The surface that this binder covered in the models was a mostly helical face of tubulin-specific chaperone A from Sordariomycetes fungi. It offered a small hydrophobic patch near the N terminus, a run of charged and polar side chains along one helix, and a mixed polar and nonpolar stretch on another.

The target sequence was: MPPPSQLAIATSSVNRLLKEEASYHKELEQEEAKVQALKDKIDAGSEDENATYMLKQQQTALEQTKAVFEPLRQNIATAVEKLEEQLAVSEQLNAPQEQVQQAKETLAKGKATQTDA

The binder was a nanobody of 124 residues, which began as: QVQLVESGGGLVQPGGSLRLSCAASGFNFEEYNMNWVRQPPGKGLEWVSGINVLKGKATYADSVEGRFTIIRDNDKKMVYLQMTSLKTEDTAVYYCAREGYFSSSDYYFGLQVEGQGTQVTVSS

The two are predicted to dock like this:
Amino acid sequence: MPPPSQLAIATSSVNRLLKEEASYHKELEQEEAKVQALKDKIDAGSEDENATYMLKQQQTALEQTKAVFEPLRQNIATAVEKLEEQLAVSEQLNAPQEQVQQAKETLAKGKATQTDA
Amino acid sequence: QVQLVESGGGLVQPGGSLRLSCAASGFNFEEYNMNWVRQPPGKGLEWVSGINVLKGKATYADSVEGRFTIIRDNDKKMVYLQMTSLKTEDTAVYYCAREGYFSSSDYYFGLQVEGQGTQVTVSS
């Protein structure tokens, strides 16, 4: 088998990062909900001393998850730029149409996430 | 020099299992996100799974989620892909890839495929 093309690699790199970002957004939502549930339990007069400890632990997890987004967005922006470069080169070299189409679709997804921030 | 050596591929029947291995050398392994990508016959490259450094978080493409597990062993400098419930559409050459970030090396951002891959064929 010949090695994968640079266009295919750049396309896969963007897809990987977008999947990671989506996964962290889901994790963030789940962690925020857990924090709120613990706060509500404590505000309702919980007798469980572990609730305060669990809140602190959950708040730490939430802050760790929040911290991943800045470097992840930077990596996505870099991968999108690389994909743009490889797409331009590949069109000049008459690359296979399927790969070019996949790359264009992936590029659109990558650019869309950059504008949502 | 960066070296990634994939192994463990083979011929299996649908529903079967395989475990792929990737031996890494030539770089500070525990500082890099590691990934599996695959190239089905006559198709482009498809990202399969990744495991990051920051939280050890594993992520999977929708087509393999629930069936594949990525495992990282920093002591042995190894990445594994445990594959179960294999389907004919999983047939591909599988590559291990190091992930470069903007702040690391200057020319190679994104997935860095260095090895020759390992062939997985799922056929009746």

I'll number both chains sequentially, without an antibody scheme. Every structure and every effect on binding here was computed, and none was measured.

At the start, the binder's framework residue Leu45 lay against target Pro4, Ala8 and Ile9, and its Trp47 against target Arg16 and Lys19. From the CDR2 loop, Lys55 and Lys57 formed salt bridges with target Glu27, while Glu99 in CDR3 paired with target Arg16. Each trial mutated the best binder so far, which I'll call the parent.

Trial 1, F102Y, was worth a look because it improved predicted binding. The CDR3 phenylalanine had only grazed target Asn75. Tyrosine packed against target Leu17, Asn75, Thr78 and Ala79, with a backbone hydrogen bond to Thr78. A ring with a polar tip probably suited this partly polar patch, and the variant became the parent.

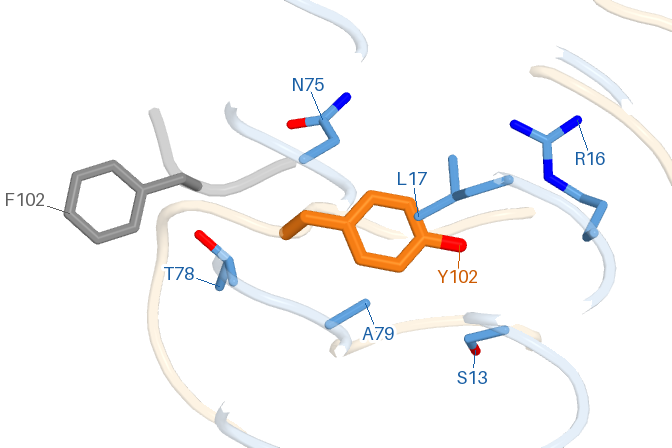
F102Y is shown with the old side chain in gray, the new one in orange, and target residues including Leu17, Asn75 and Thr78 in blue. These views use one predicted model apiece and draw its polar contacts as dashes; only those that persist from model to model count as bonds in the text.

Trial 2 set K57E/Y102P against the parent, and the prediction came back far worse. Binder Lys57 had touched target Ser23 and Tyr24 and paired with Glu27, while Tyr102 had held its new patch. The variant could not be placed reliably. Glutamate may have repelled Glu27, and proline may have distorted CDR3, but the two effects could not be separated.

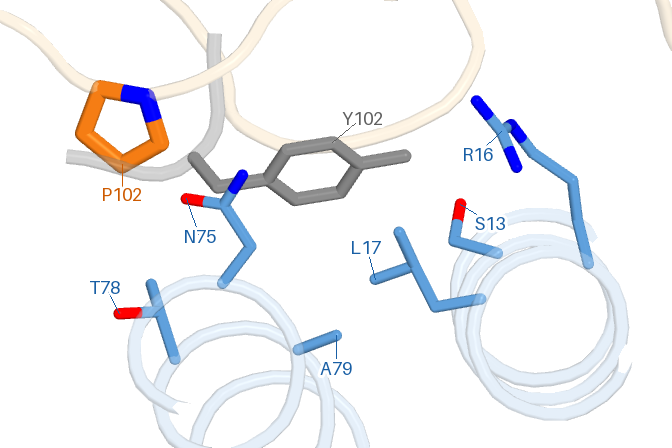
Y102P is shown near target Leu17, Asn75, Thr78 and Ala79.

For the N33F/F109Y variant in trial 3, predicted affinity fell relative to the parent. In CDR1, Phe33 rested on target Arg16, which asparagine had hardly reached. In CDR3, however, Phe109 had covered target Thr78, Ala79 and Lys82, and tyrosine only brushed Lys82. An added hydroxyl was perhaps less welcome here, although either mutation could have caused the decline.

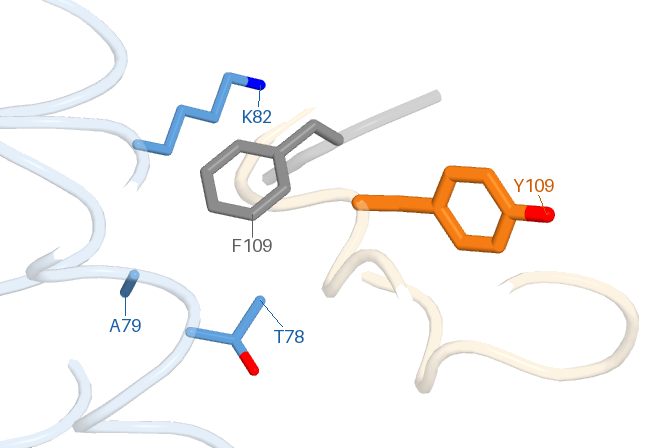
F109Y appears beside target Thr78, Ala79 and Lys82.

Once N52F/Y102P was introduced in trial 4, the nanobody was predicted to be a far weaker binder. No trustworthy pose emerged. Phenylalanine could not have replaced the hydrogen bonds from binder Asn52 to target Glu20 and Tyr24, and proline again removed the Tyr102 ring. Proline was a shared suspect in two large losses, but it was never tested alone.

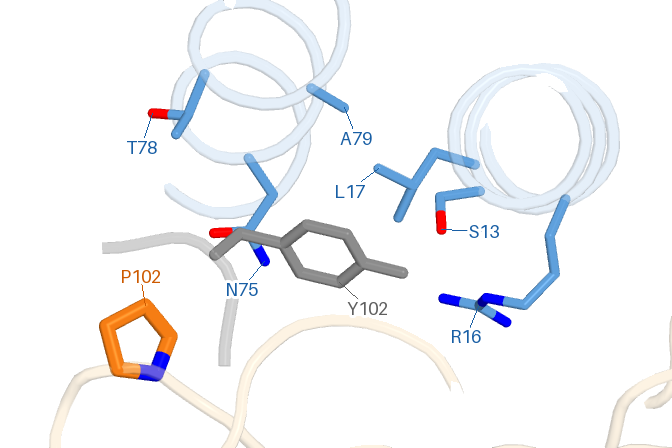
Y102P is shown near target Leu17, Asn75 and Thr78, with the variant laid onto the earlier design's pose.

Trial 5 modified the binder through S103G, and its computed affinity fell. Neither residue at this CDR3 position made a lasting contact with the target, but neighboring Tyr102 lost its packing on target Leu17 and Asn75. My reading is that glycine loosened the loop that presented the ring.

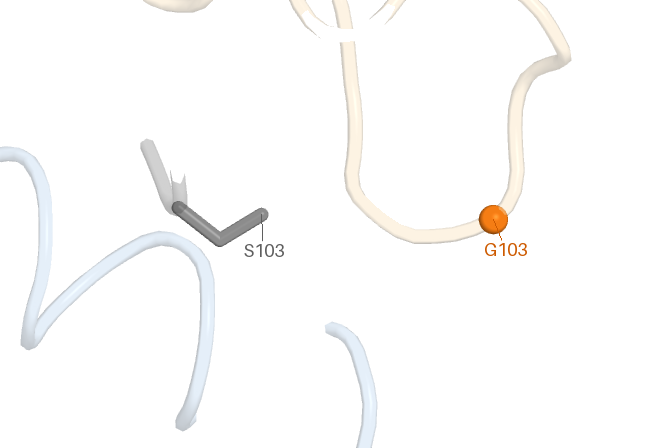
S103G is shown with the old binder laid onto the new pose.

Trial 6, A58I/Y101G, deserved attention because it greatly improved predicted binding. Binder position 58 had no steady contact before or after. Tyr101 had none in this parent either, and Gly101 only skimmed target Asn75. Elsewhere, binder Asn35 gained a hydrogen bond to target Arg16 and binder Leu45 gained packing on target Ala8 and Ile9, while some other contacts lapsed.

Direct contacts at the mutated sites did not explain the gain. Glycine may have let CDR3 settle differently, or isoleucine may have steadied the strand after CDR2. Both mutations were carried forward.

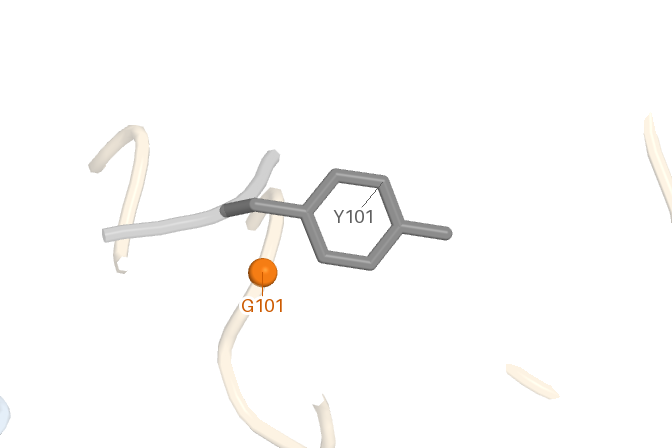
Y101G is shown with no target residue close enough to draw.

Trial 7 compared Y108L with this new parent, and modelled binding was worse. In CDR3, Tyr108 had lain across target Leu17, Asn75, Thr78 and Ala79, whereas leucine found no stable contact. Binder Tyr102 also lost the hold it had by then on target Glu20. Hydrophobicity alone seemed insufficient where a broad ring had spanned two helices.

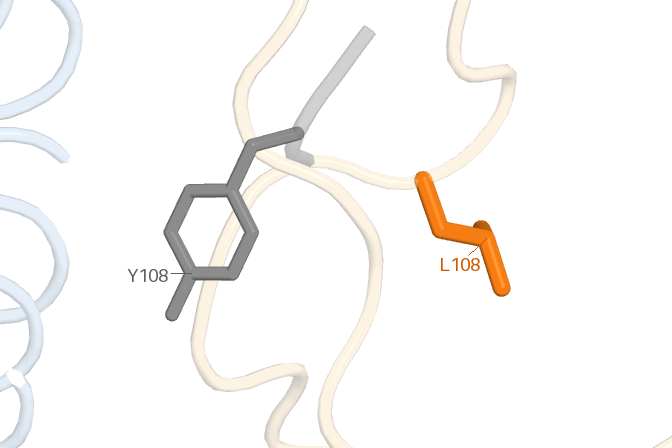
Y108L is shown with the old binder superimposed on the new pose.

For the K57I variant in trial 8, expected affinity fell far below the parent's. Isoleucine still packed on target Tyr24, but gave up lysine's hydrogen bond to Ser23 and its salt bridge with Glu27. Because this mutation came alone, it gave good reason to infer that the long, positively charged side chain mattered at this spot in CDR2.

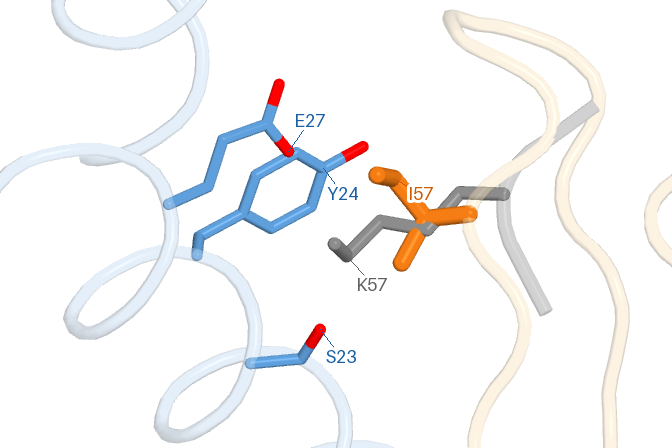
K57I appears with target Ser23, Tyr24 and Glu27.

With N33E/F109D in place in trial 9, the nanobody became a much weaker binder in the prediction. Binder Glu33 turned a glancing contact with target Arg16 into a salt bridge, but also sat near the like charge of target Glu20. Binder Asn35, Asn52 and Thr59 all lost hydrogen bonds to Arg16. Asp109 kept the backbone hydrogen bond that phenylalanine had made with target Lys82. The salt bridge may have cost more than it returned, though removing the ring could also have contributed.

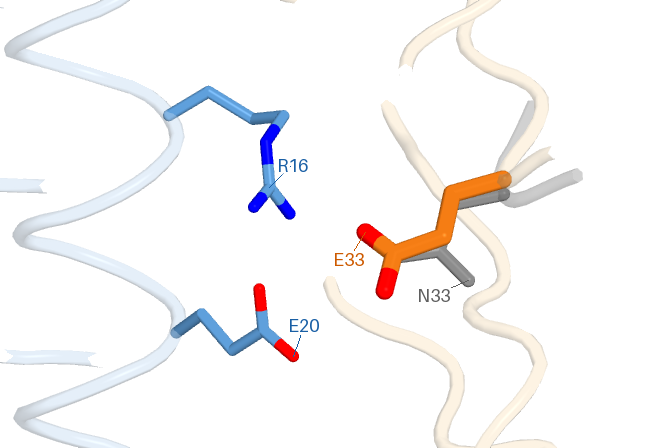
N33E appears with target Arg16 and Glu20.

In trial 10 the change was L54F, and predicted affinity rose. At this CDR2 position, leucine had made only faint contact with target Tyr24 and Val68. Phenylalanine settled against Val68, plausibly because the larger side chain could reach that nonpolar surface. Binder Lys43 also gained contact with target Glu98, while binder Asn35 lost its bond to target Arg16. This variant became the parent.

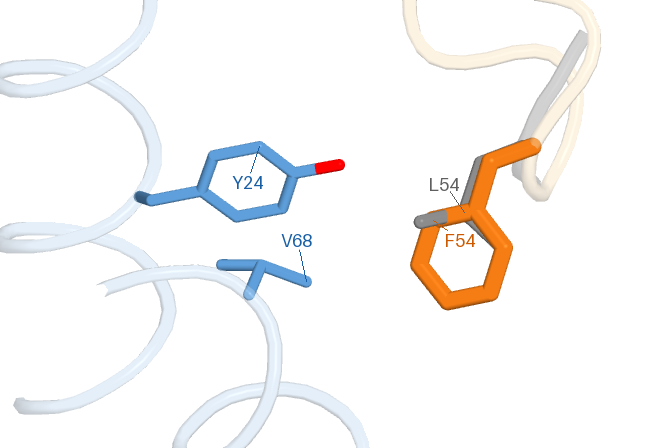
L54F is shown beside target Tyr24 and Val68.

Trial 11, T59N, was instructive because it impaired predicted binding. Binder Thr59, just past CDR2, had hydrogen-bonded to target Arg16, and asparagine bonded to target Ser23 instead. Binder Tyr102 also lost packing on target Glu20. One hydrogen bond was apparently no substitute for the other.

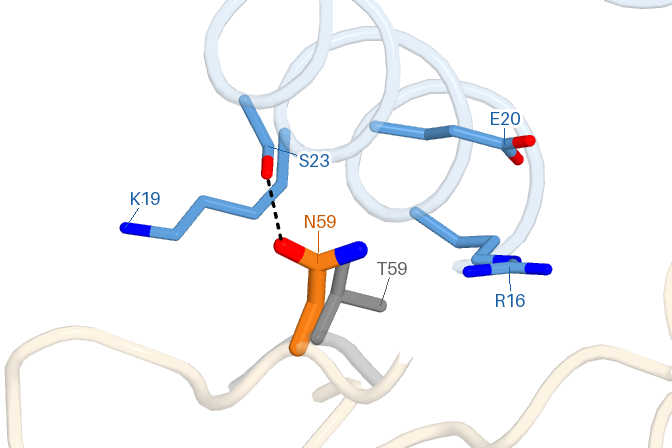
T59N is shown among target Arg16, Lys19, Glu20 and Ser23.

Trial 12 weighed Y107T against the parent, and the computed result was worse. The binder's Tyr107 had leaned on target Thr78, and threonine made no consistent contact. Binder Tyr102 lost both its packing and its hydrogen bond with target Glu20, suggesting that the disturbance spread along CDR3.

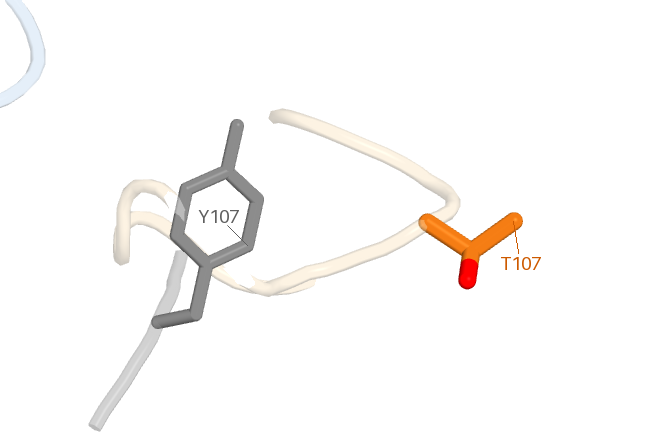
Y107T is shown with the old binder laid onto the new pose.

For the Y107W variant in trial 13, predicted affinity dropped steeply from the parent's. Tryptophan also failed to keep the contact with target Thr78, and binder Tyr108 lost its backbone hydrogen bond to target Lys82. With both a smaller residue and a larger aromatic faring worse, the position seemed to prefer tyrosine's particular size and shape.

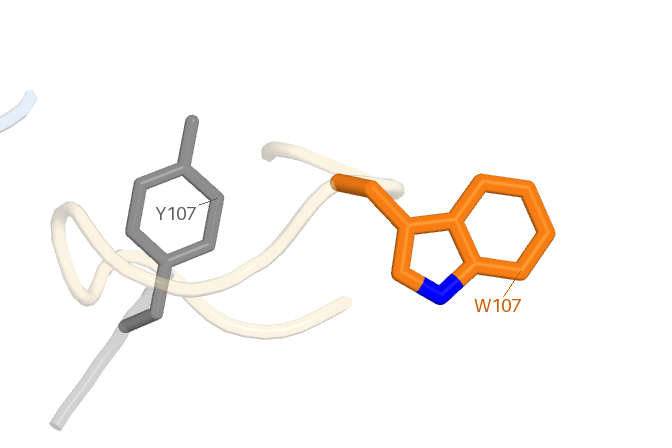
Y107W is shown with the old binder overlaid on the new pose.

Once Y102F was introduced in trial 14, the design became a weaker binder in the model. Tyr102 had packed on target Leu17 and Glu20, with a hydrogen bond to Glu20 and a backbone one to Asn75. Phenylalanine held none of these steadily. This reversal removed only the hydroxyl, which suggested that the group helped anchor the whole ring.

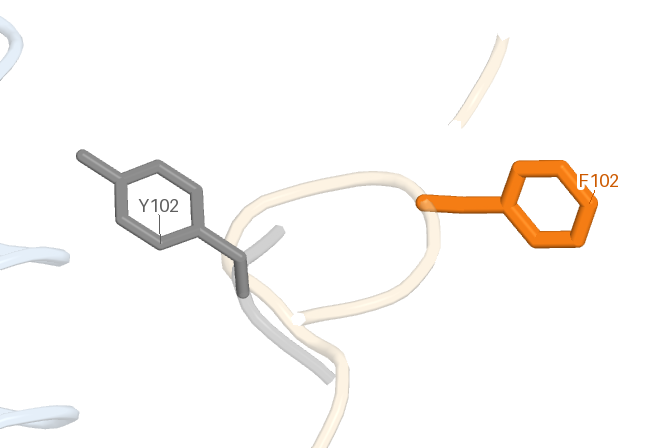
Y102F is shown with the old binder placed on the new pose.

Trial 15 altered the binder through S105N, and its predicted affinity held about steady. Neither side chain engaged the target consistently, so this CDR3 position probably had room for another small polar residue. Binder Tyr108 lost its backbone bond to target Lys82 here too, so that loss alone was unlikely to explain the tryptophan result. The parent was kept.

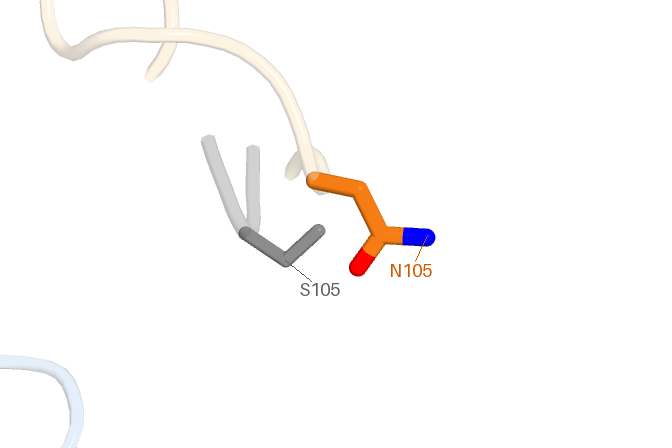
S105N is shown with no target residue near enough to draw.

Trial 16, G50E/Y108N, merited a look because it severely impaired predicted binding. Binder Gly50 had sat just within reach of target Arg16, and Tyr108 had covered the patch around target Leu17 and Ala79. The variant had no dependable pose from which to read contacts. Glutamate may have crowded a tight space while asparagine removed a useful ring, but neither was tested separately.

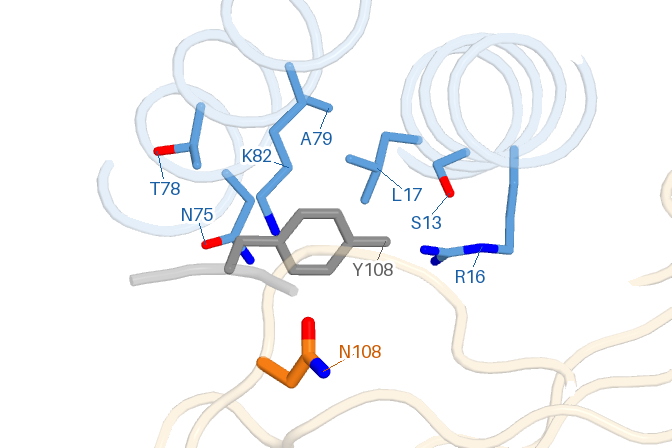
Y108N appears near target Leu17, Asn75, Thr78, Ala79 and Lys82.

Trial 17 put Y108D/L111Y against the parent, and the prediction was far worse. Asp108 kept none of tyrosine's steady contacts. Binder Tyr111 still packed on target Ser12, Ser13 and Arg16, but lacked leucine's backbone hydrogen bond to Ser13. The result fitted the other losses on replacing Tyr108, although position 111 may have shared the responsibility.

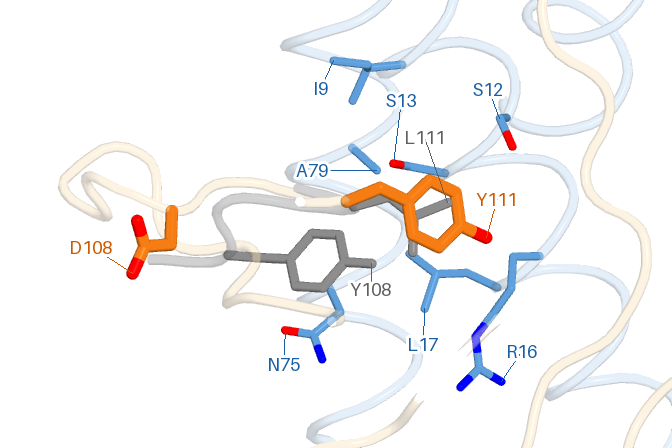
L111Y and Y108D are shown with target residues including Ser12, Ser13, Arg16 and Leu17.

So the best design was the parent from trial 10, carrying L54F/A58I/Y101G/F102Y. It had a confidently modelled interface and was predicted to bind far better than the starting nanobody.

Its sequence was: QVQLVESGGGLVQPGGSLRLSCAASGFNFEEYNMNWVRQPPGKGLEWVSGINVFKGKITYADSVEGRFTIIRDNDKKMVYLQMTSLKTEDTAVYYCAREGGYSSSDYYFGLQVEGQGTQVTVSS

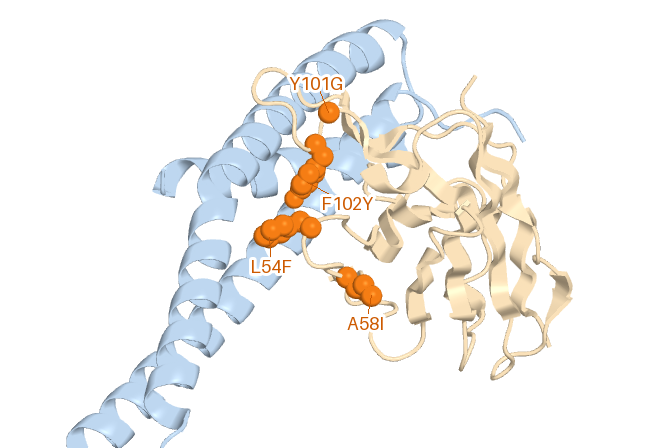
The whole final complex is shown with the target in pale blue, the binder in pale orange, and the side chains that differ from the start as orange spheres.

What, then, did this target want from a binder? The predictions favored tyrosines in CDR3: Tyr102 reaching target Leu17 and Glu20, Tyr107 on target Thr78, and Tyr108 spanning the two helices. Around CDR2, they favored phenylalanine at 54 against target Val68, lysine at 57 beside target Glu27, and threonine at 59 bonded to target Arg16. Binder Ile58 and Gly101 were favored as a pair, probably for indirect reasons. The binder's hydrophobic Leu45, Trp47, Leu111 and Val113 covered the target from Pro4 to Lys19, though none was varied alone.

The predictions argued against replacing those tyrosines, removing the charge at 57, or putting glycine at 103. Less certainly, since these came in paired mutations, they disfavored proline at 102 and new acidic residues near target Arg16, where the target's own Glu20 lay only a helical turn away.